Biochemist: An asparagine sits in the short turn between a strand and a helix, at the center of this site on coenzyme PQQ synthesis protein D (PqqD) from Pseudonocardiaceae. The binder is a nanobody, and each chain is numbered sequentially, without an antibody scheme.

Target: MILRLHPEVSTVDTEEAMVLVDQRSGRSWQLNRTGAVLLRTMLAGHSTEEVANQLSHWCAVPRDQAVADVDELINRLRVAGLLTRA

Starting nanobody: QVQLQESGGGLVQAGGSLRLTCALSERTARAYVMGWFRQPPGKEREFVASLGWRSGETHYTDSVKGRFTISRDNAENTLYLQMNSLKTEDTAVYYCAAGPPFAYGNEEDYHYWGQGTQVTVSS

The predicted pose of the binder on its target:
């Protein structure tokens, strides 16, 4: 799966978080630093399996839990309308 | 599944201290970001603090920085909120919560919640 942000969604890094701003609605979403790394890795073209493997190693998260966490992040972004189709 | 049980709430005078405890039912809960939220009387539930169990990443709402400390004990499978220099505006029901590793200050990120423990700060 190839993830892309909607063209009207921008990202802003703060000291404590990554903020996604939807220019269409003015709403924003915050990710902690771990979430920011996951998102950037997926946007760079890595598969969800590769990202889940990295999460599992970085945070000592069981593999099946890491897969679910990555899928949840994608779903949260998709439901919020922040992603485009591949 | 993950079950969370808060304890340690009570009545305390302003300027006092209180430590809240959240017992986690399973060690797999350690894969989560843990959070403390509170609901003051007549107000919406609000973020207090979060801790990534494995990453050690912590965040605090501005009104509690320097006064509250979130921490964990791996051996006891327990999350803590140490609350010092308590003020009457800290009066609320405090909730422990667990969410995925990307969770931050939005309660919608958290999937598992405790029952809440009342903290009352008197003047």
């Amino acid at each position: 799966m190839i993830l892309r942000l909607h063209p009207e969604v921008s990202t802003v890094d703060t000291e404590e978080a990554m903020v996604l701003v939807d220019q269409r609605s003015g709403r924003s979403w915050q990710l902690n630093r771990t979430g920011a790394v996951l998102l950037r890795t997926m946007l760079a073209g890595h598969s969800t399996e590769e990202v889940a493997n990295q999460l599992s190693h970085w945070c000592a998260v069981p593999r099946d839990q890491a897969v679910a966490d990555v899928d949840e992040l994608i779903n949260r972004l998709r439901v919020a309308g922040l992603l485009t189709r591949a | 599944q993950v079950q969370l049980q808060e304890s340690g709430g009570g009545l305390v005078q302003a300027g006092g201290s209180l430590r809240l405890t959240c017992a986690l039912s399973e060690r797999t809960a350690r894969a989560y970001v843990m959070g403390w939220f509170r609901q003051p009387p007549g107000k919406e539930r609000e973020f207090v603090a979060s801790l990534g169990w494995r990453s050690g990443e912590t965040h605090y709402t501005d009104s509690v920085k320097g006064r509250f400390t979130i921490s964990r004990d791996n051996a006891e499978n327990t999350l803590y909120l140490q609350m010092n220099s308590l003020k009457t505006e800290d009066t609320a029901v405090y909730y422990c919560a667990a969410g995925p590793p990307f969770a931050y200050g939005n309660e919608e990120d958290y999937h598992y919640w405790g029952q809440g423990t009342q903290v009352t700060v008197s003047s």

How do they meet?

Structural biologist: All the structures and outcomes here are computed, with no affinity measurement behind them. That asparagine is target N32, which hydrogen-bonds to the backbone of the binder's CDR3. The same loop reaches target strand residues Q30 and L31 and helix residues D69, E72, L73 and R76. CDR1 and CDR2 flank it. Each step is compared with the incumbent, the best design so far.

Biochemist: What does A103L/Y104L do in CDR3?

Structural biologist: It is computed to be strongly unfavorable. Binder L103 rests on target L31 but loses alanine's backbone hydrogen bond to N32. Binder L104 pairs its backbone with target Q30, yet gives up tyrosine's contact with A17. The salt bridge from binder K65 to target E16 also goes. Neither substitution can be blamed alone.

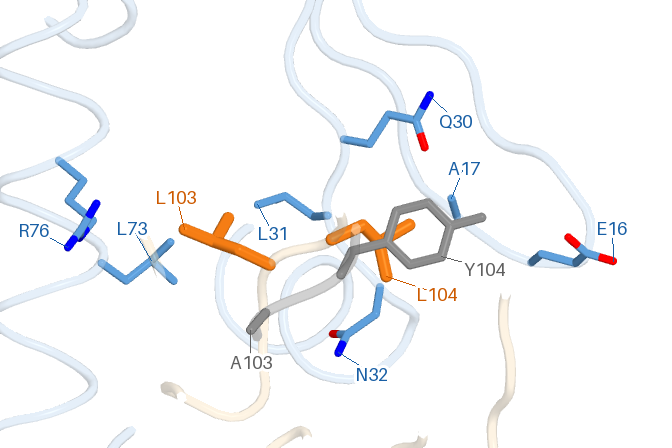
A103L/Y104L near target A17, Q30, L31 and N32, with old side chains gray, new ones orange and target residues blue. Dashes in these pictures mark polar contacts in a single prediction; the text follows the consensus of the predictions, so the two can differ.

Biochemist: And R54S, in CDR2?

Structural biologist: That is computed to be favorable and becomes the incumbent. Arginine only lay against target C59, whereas serine keeps the contact and hydrogen-bonds to its backbone. A short polar group seems to suit this edge.

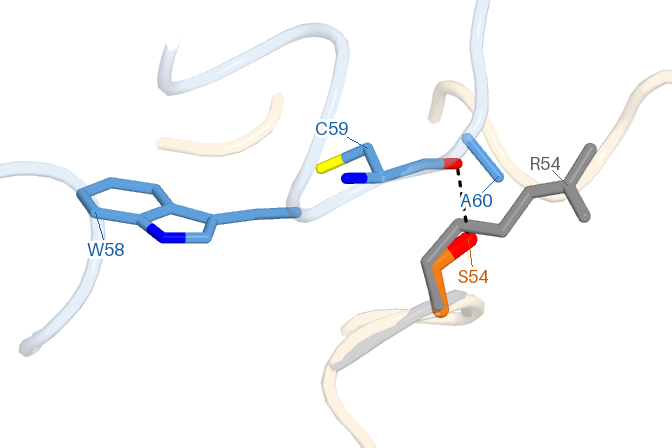
R54S beside target W58, C59 and A60.

Biochemist: What about H111D, in CDR3?

Structural biologist: The change is computed to be highly unfavorable. Histidine packed against and hydrogen-bonded to target E72, while aspartate forms a salt bridge with R76 instead. In this setting, the new charge pair apparently cannot repay the loss.

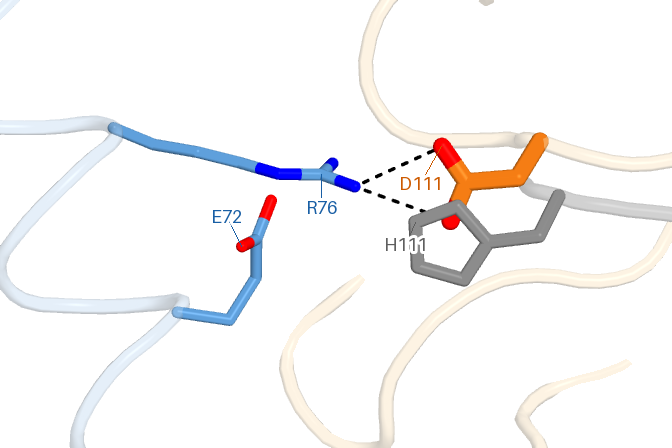
H111D with target E72 and R76.

Biochemist: How does P100D fare?

Structural biologist: It is computed to be very unfavorable. The CDR3 proline lay against target E72. Aspartate pairs with R76 but puts negative charge beside E72, which also loses contacts with binder F102 and H111. Repulsion and a looser loop could both contribute.

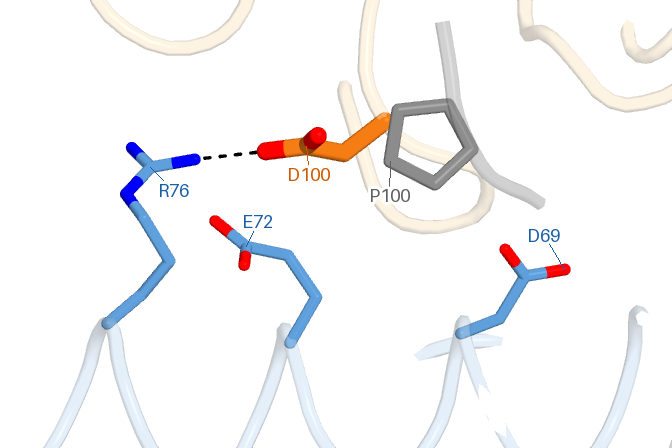
P100D near target D69, E72 and R76.

Biochemist: What comes of A29T/A31S/A103L/H111D?

Structural biologist: Together they are computed to be favorable, and all four carry forward. The pose shifts. In CDR1, T29 gains a backbone hydrogen bond to target Q65, and S31 trades contact with target V61 for hydrogen bonds to Q65 and D69. Binder L103 settles on target W29, L31 and R76, while D111 pairs with R76 despite nearby E72. Binder S54 lets go of target C59. A103L and H111D both appeared in earlier setbacks, so context seems to matter, though no single substitution can take the credit.

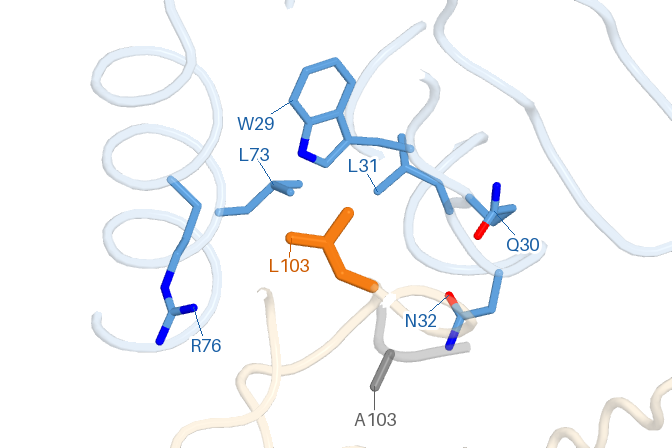
A103L among target W29, L31, N32 and R76.

Biochemist: What happens with P100S/L103A?

Structural biologist: This pair is computed to be sharply unfavorable. Binder S100 has no lasting contact where proline met target E72 and R76. Alanine regains its backbone bond to target N32 but abandons leucine's packing, and binder Y104 loses its backbone pairing with target Q30. Lost nonpolar contact is a plausible cause.

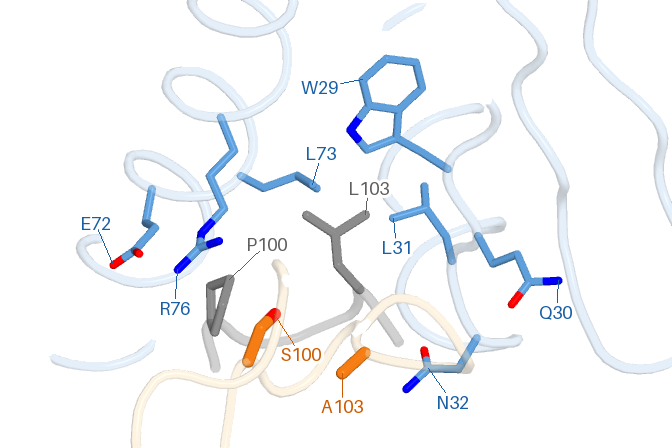
P100S/L103A with target W29, L31, E72 and R76.

Biochemist: And V33T, in CDR1?

Structural biologist: It is computed to be about neutral, so the incumbent stays. Valine only grazed target N32, and the similarly shaped threonine makes no consistent contact.

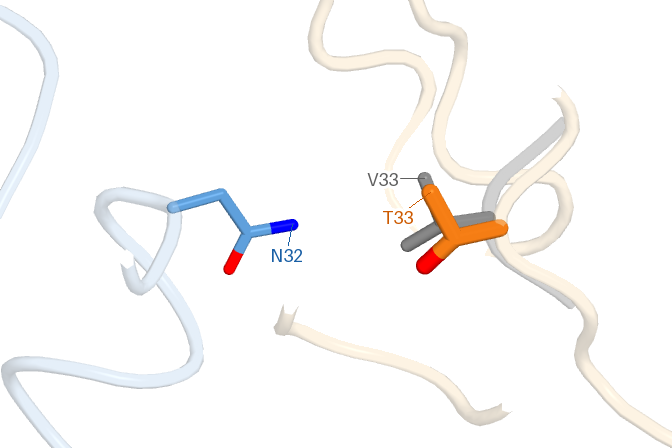
V33T near target N32.

Biochemist: What of V33L/E57H/H59K/N106V?

Structural biologist: The set is computed to be severely unfavorable, and no reliable pose emerges. In the incumbent, binder E57 hydrogen-bonds to the backbone of target R33 and T34, where the start of a helix suits an acid. Binder H59 bonds to the backbone of target E16, and N106 to that of S28. Replacing these polar anchors may explain it, but the effects cannot be separated.

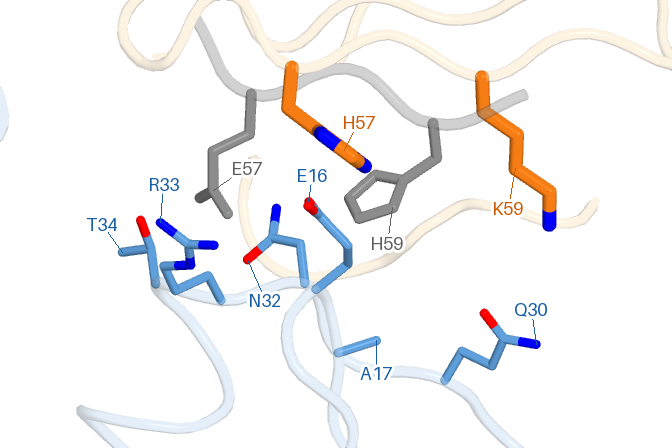
E57H/H59K with target E16, N32, R33 and T34.

Biochemist: How does S54P/F102Y compare?

Structural biologist: It is computed to be unfavorable. Binder P54 leans on target V61, which serine hardly reached. Binder F102 filled a pocket lined by target T34, G35, L38, L55, D69 and L73. Tyrosine keeps most of that but loses L55, and binder S31 loses its bond to target Q65. The hydroxyl may fit poorly among leucines, although the proline could share the blame.

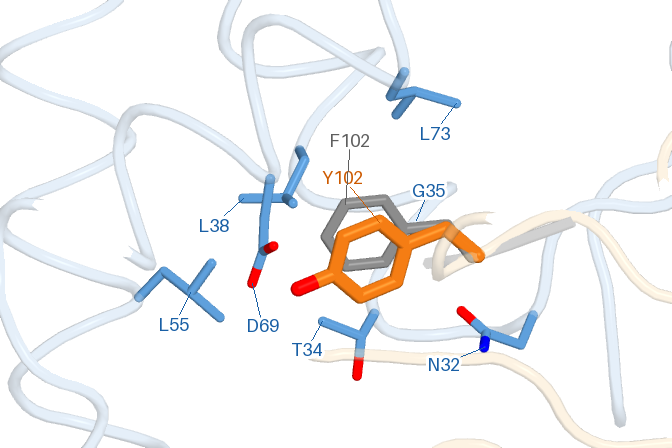
F102Y among target T34, G35, L38, L55 and L73.

Biochemist: And P100Q/P101H/Y104L/D109L, all in CDR3?

Structural biologist: These are computed to be heavily unfavorable, with no dependable placement of the binder. The prolines had rested on target D69, E72 and R76, the tyrosine covered A17 and Q30 through N32, and the aspartate's backbone bonded to R76. Removing both prolines may also let the loop lose its shape.

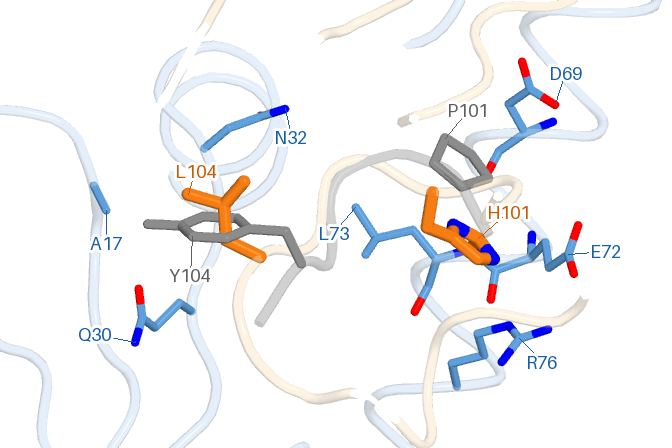
P101H/Y104L near target A17, Q30, D69 and E72.

Biochemist: What does Y104K do by itself?

Structural biologist: It is computed to be strongly unfavorable. Lysine keeps the backbone pairing with target Q30 and still touches A17 and N32, but loses L31. Binder H59 also stops packing against target N32, and a new salt bridge from binder D109 to target R27 does not compensate. A flexible, charged chain probably covers this surface less well than a flat ring.

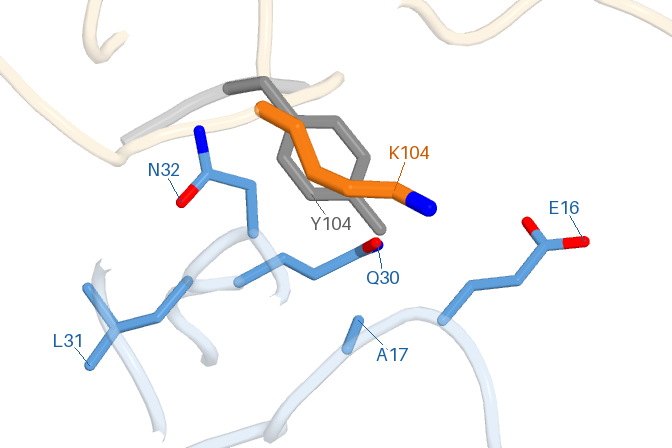
Y104K against target A17, Q30, L31 and N32.

Biochemist: What about V33T/Y110E?

Structural biologist: The pair is computed to be favorable and gives a new incumbent. Neither position holds a steady target contact. Elsewhere, binder R30 meets target E72, and the backbones of binder S31 and Y104 gain bonds to target D69 and Q30 respectively, while P100 and L103 each shed a contact. Since V33T alone was neutral, Y110E or the combination seems responsible, through an indirect effect that the contacts leave unexplained.

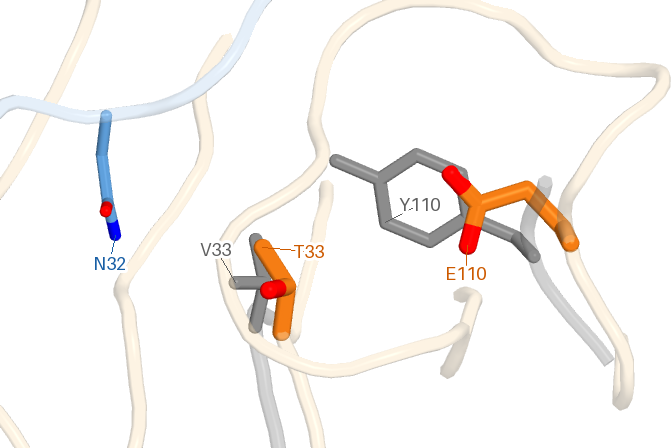
V33T/Y110E, with target N32.

Biochemist: And S31G, in CDR1?

Structural biologist: Its effect is computed to be negligible, and serine stays. Glycine loses the side-chain hydrogen bond to target D69 but retains the backbone one, suggesting that the hydroxyl is dispensable.

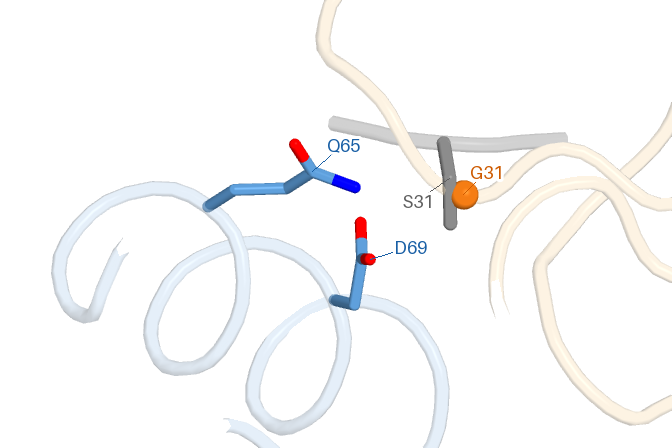
S31G beside target Q65 and D69.

Biochemist: How does S55H/F102V turn out?

Structural biologist: It is computed to be very unfavorable. Binder residue 55 moves from target T34 to W58. Binder V102 keeps the backbone pairing with target N32, but within the pocket it reaches only G35 and L73. Valine is probably too small, though its effect is not isolated.

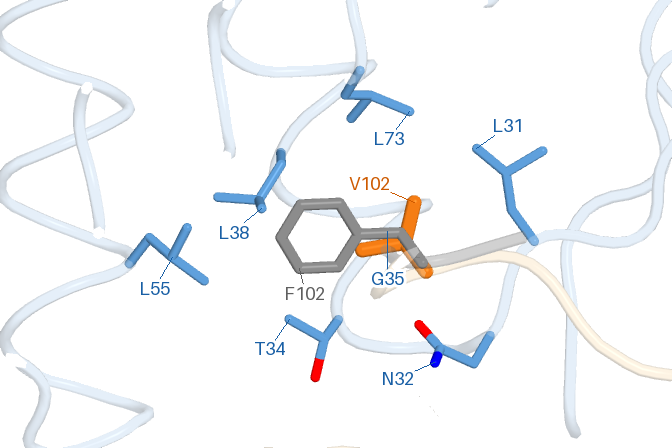
F102V near target N32, G35, L38, L55 and L73.

Biochemist: And S31P/F102Y?

Structural biologist: That too is computed to be strongly unfavorable. Proline, lacking a backbone NH, loses both bonds to target D69 and lies against C59 and V61. Tyrosine leaves target L38 and L55 to hydrogen-bond with E72 and R76, and binder E57 loses its bonds to target T34. The new polar contacts seem a poor exchange for a filled pocket.

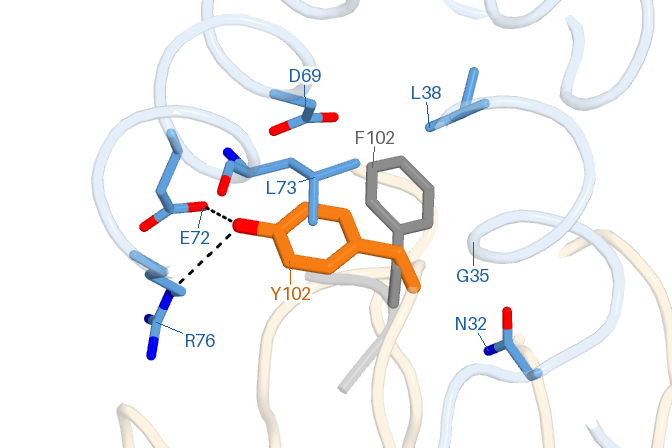
F102Y with target L38, E72, L73 and R76.

Biochemist: What follows from P100E/F102L/L103G/D109F?

Structural biologist: The combination is computed to be severely unfavorable, and the pose becomes uncertain. It removes the pocket's ring, the leucine on target W29, L31 and L73, the proline on R76, and the aspartate now bonded to W29. Any of those losses could matter.

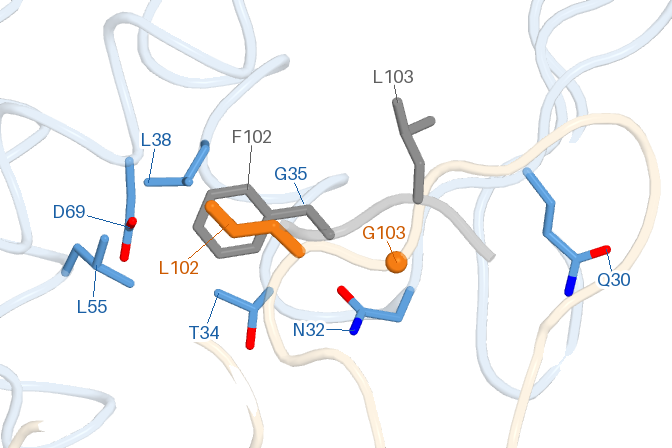
F102L/L103G near target N32, L38 and L55.

Biochemist: What about Y104Q/D111E?

Structural biologist: A highly unfavorable result is computed. Binder E111 keeps aspartate's salt bridge to target R76 and its proximity to E72. Glutamine keeps the backbone pairing with target Q30 but loses A17 and L31, and binder H59 loses its packing on target E16 and N32. As with Y104K, the missing ring is the likelier cause.

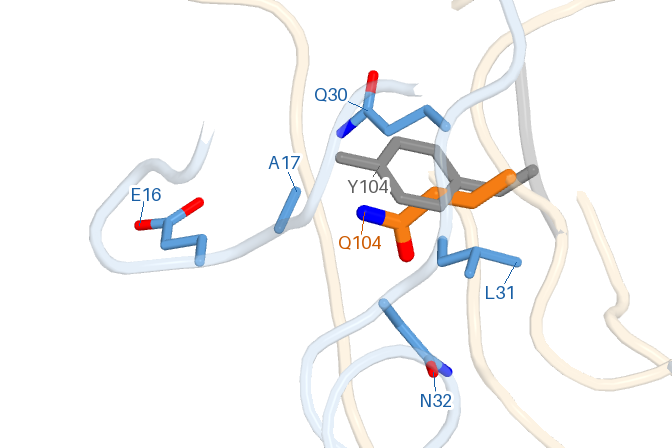
Y104Q with target A17, Q30, L31 and N32.

Biochemist: And G105D, in CDR3?

Structural biologist: It is computed to be unfavorable. Glycine scarcely met target Q30, whereas aspartate packs against it and hydrogen-bonds to it. Binder Y104 swaps one backbone bond to Q30 for a side-chain bond. The added contacts do not explain the decline; perhaps the loop needs glycine's conformational freedom.

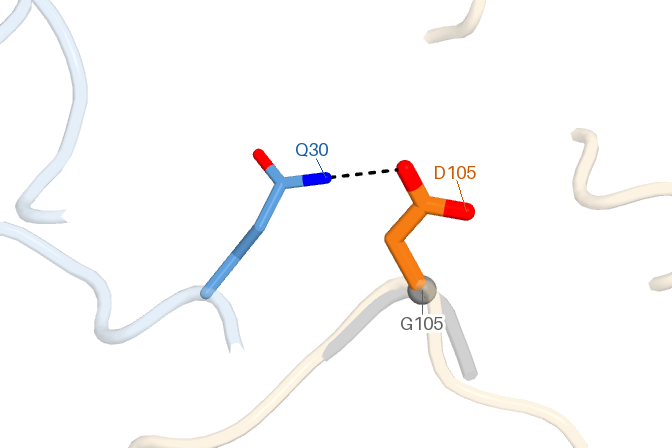
G105D beside target Q30.

Biochemist: Which design comes out best overall?

Structural biologist: The one carrying A29T/A31S/V33T/R54S/A103L/Y110E/H111D. It is computed to be far more favorable than the start, with a confidently predicted interface.

Final nanobody: QVQLQESGGGLVQAGGSLRLTCALSERTTRSYTMGWFRQPPGKEREFVASLGWSSGETHYTDSVKGRFTISRDNAENTLYLQMNSLKTEDTAVYYCAAGPPFLYGNEEDEDYWGQGTQVTVSS

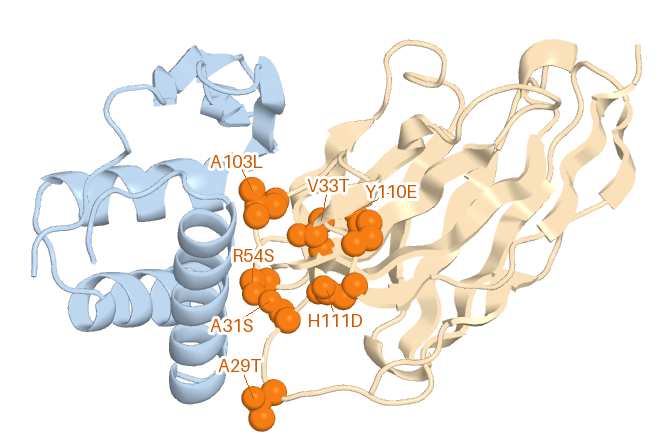
The final complex, with the target pale blue, the binder pale orange and side chains that differ from the start as orange spheres.

Biochemist: So what does this target want from a binder?

Structural biologist: The predictions favor a CDR3 that pairs its backbone with target Q30 and N32 and presents three bulky side chains. These are F102 in the pocket by target L38, L55 and L73, L103 over target W29 and L31, and Y104 across target A17 and Q30 through N32. The favored loop keeps prolines at 100 and 101 and glycine at 105.

Around it, the best design has polar anchors: binder E57 at target R33 and T34, binder H59 and K65 at target E16, and a small residue at binder 31 whose backbone can bond to target D69. Binder D111 pairs with target R76, but that substitution succeeds only in company.

The predictions discourage trading the ring at binder 104 for a flexible chain, or placing an acid at binder 100 beside target E72. They also argue against shrinking or hydroxylating F102, though that evidence comes only from combined substitutions. An extra salt bridge or hydrogen bond is not expected to help when it displaces good packing.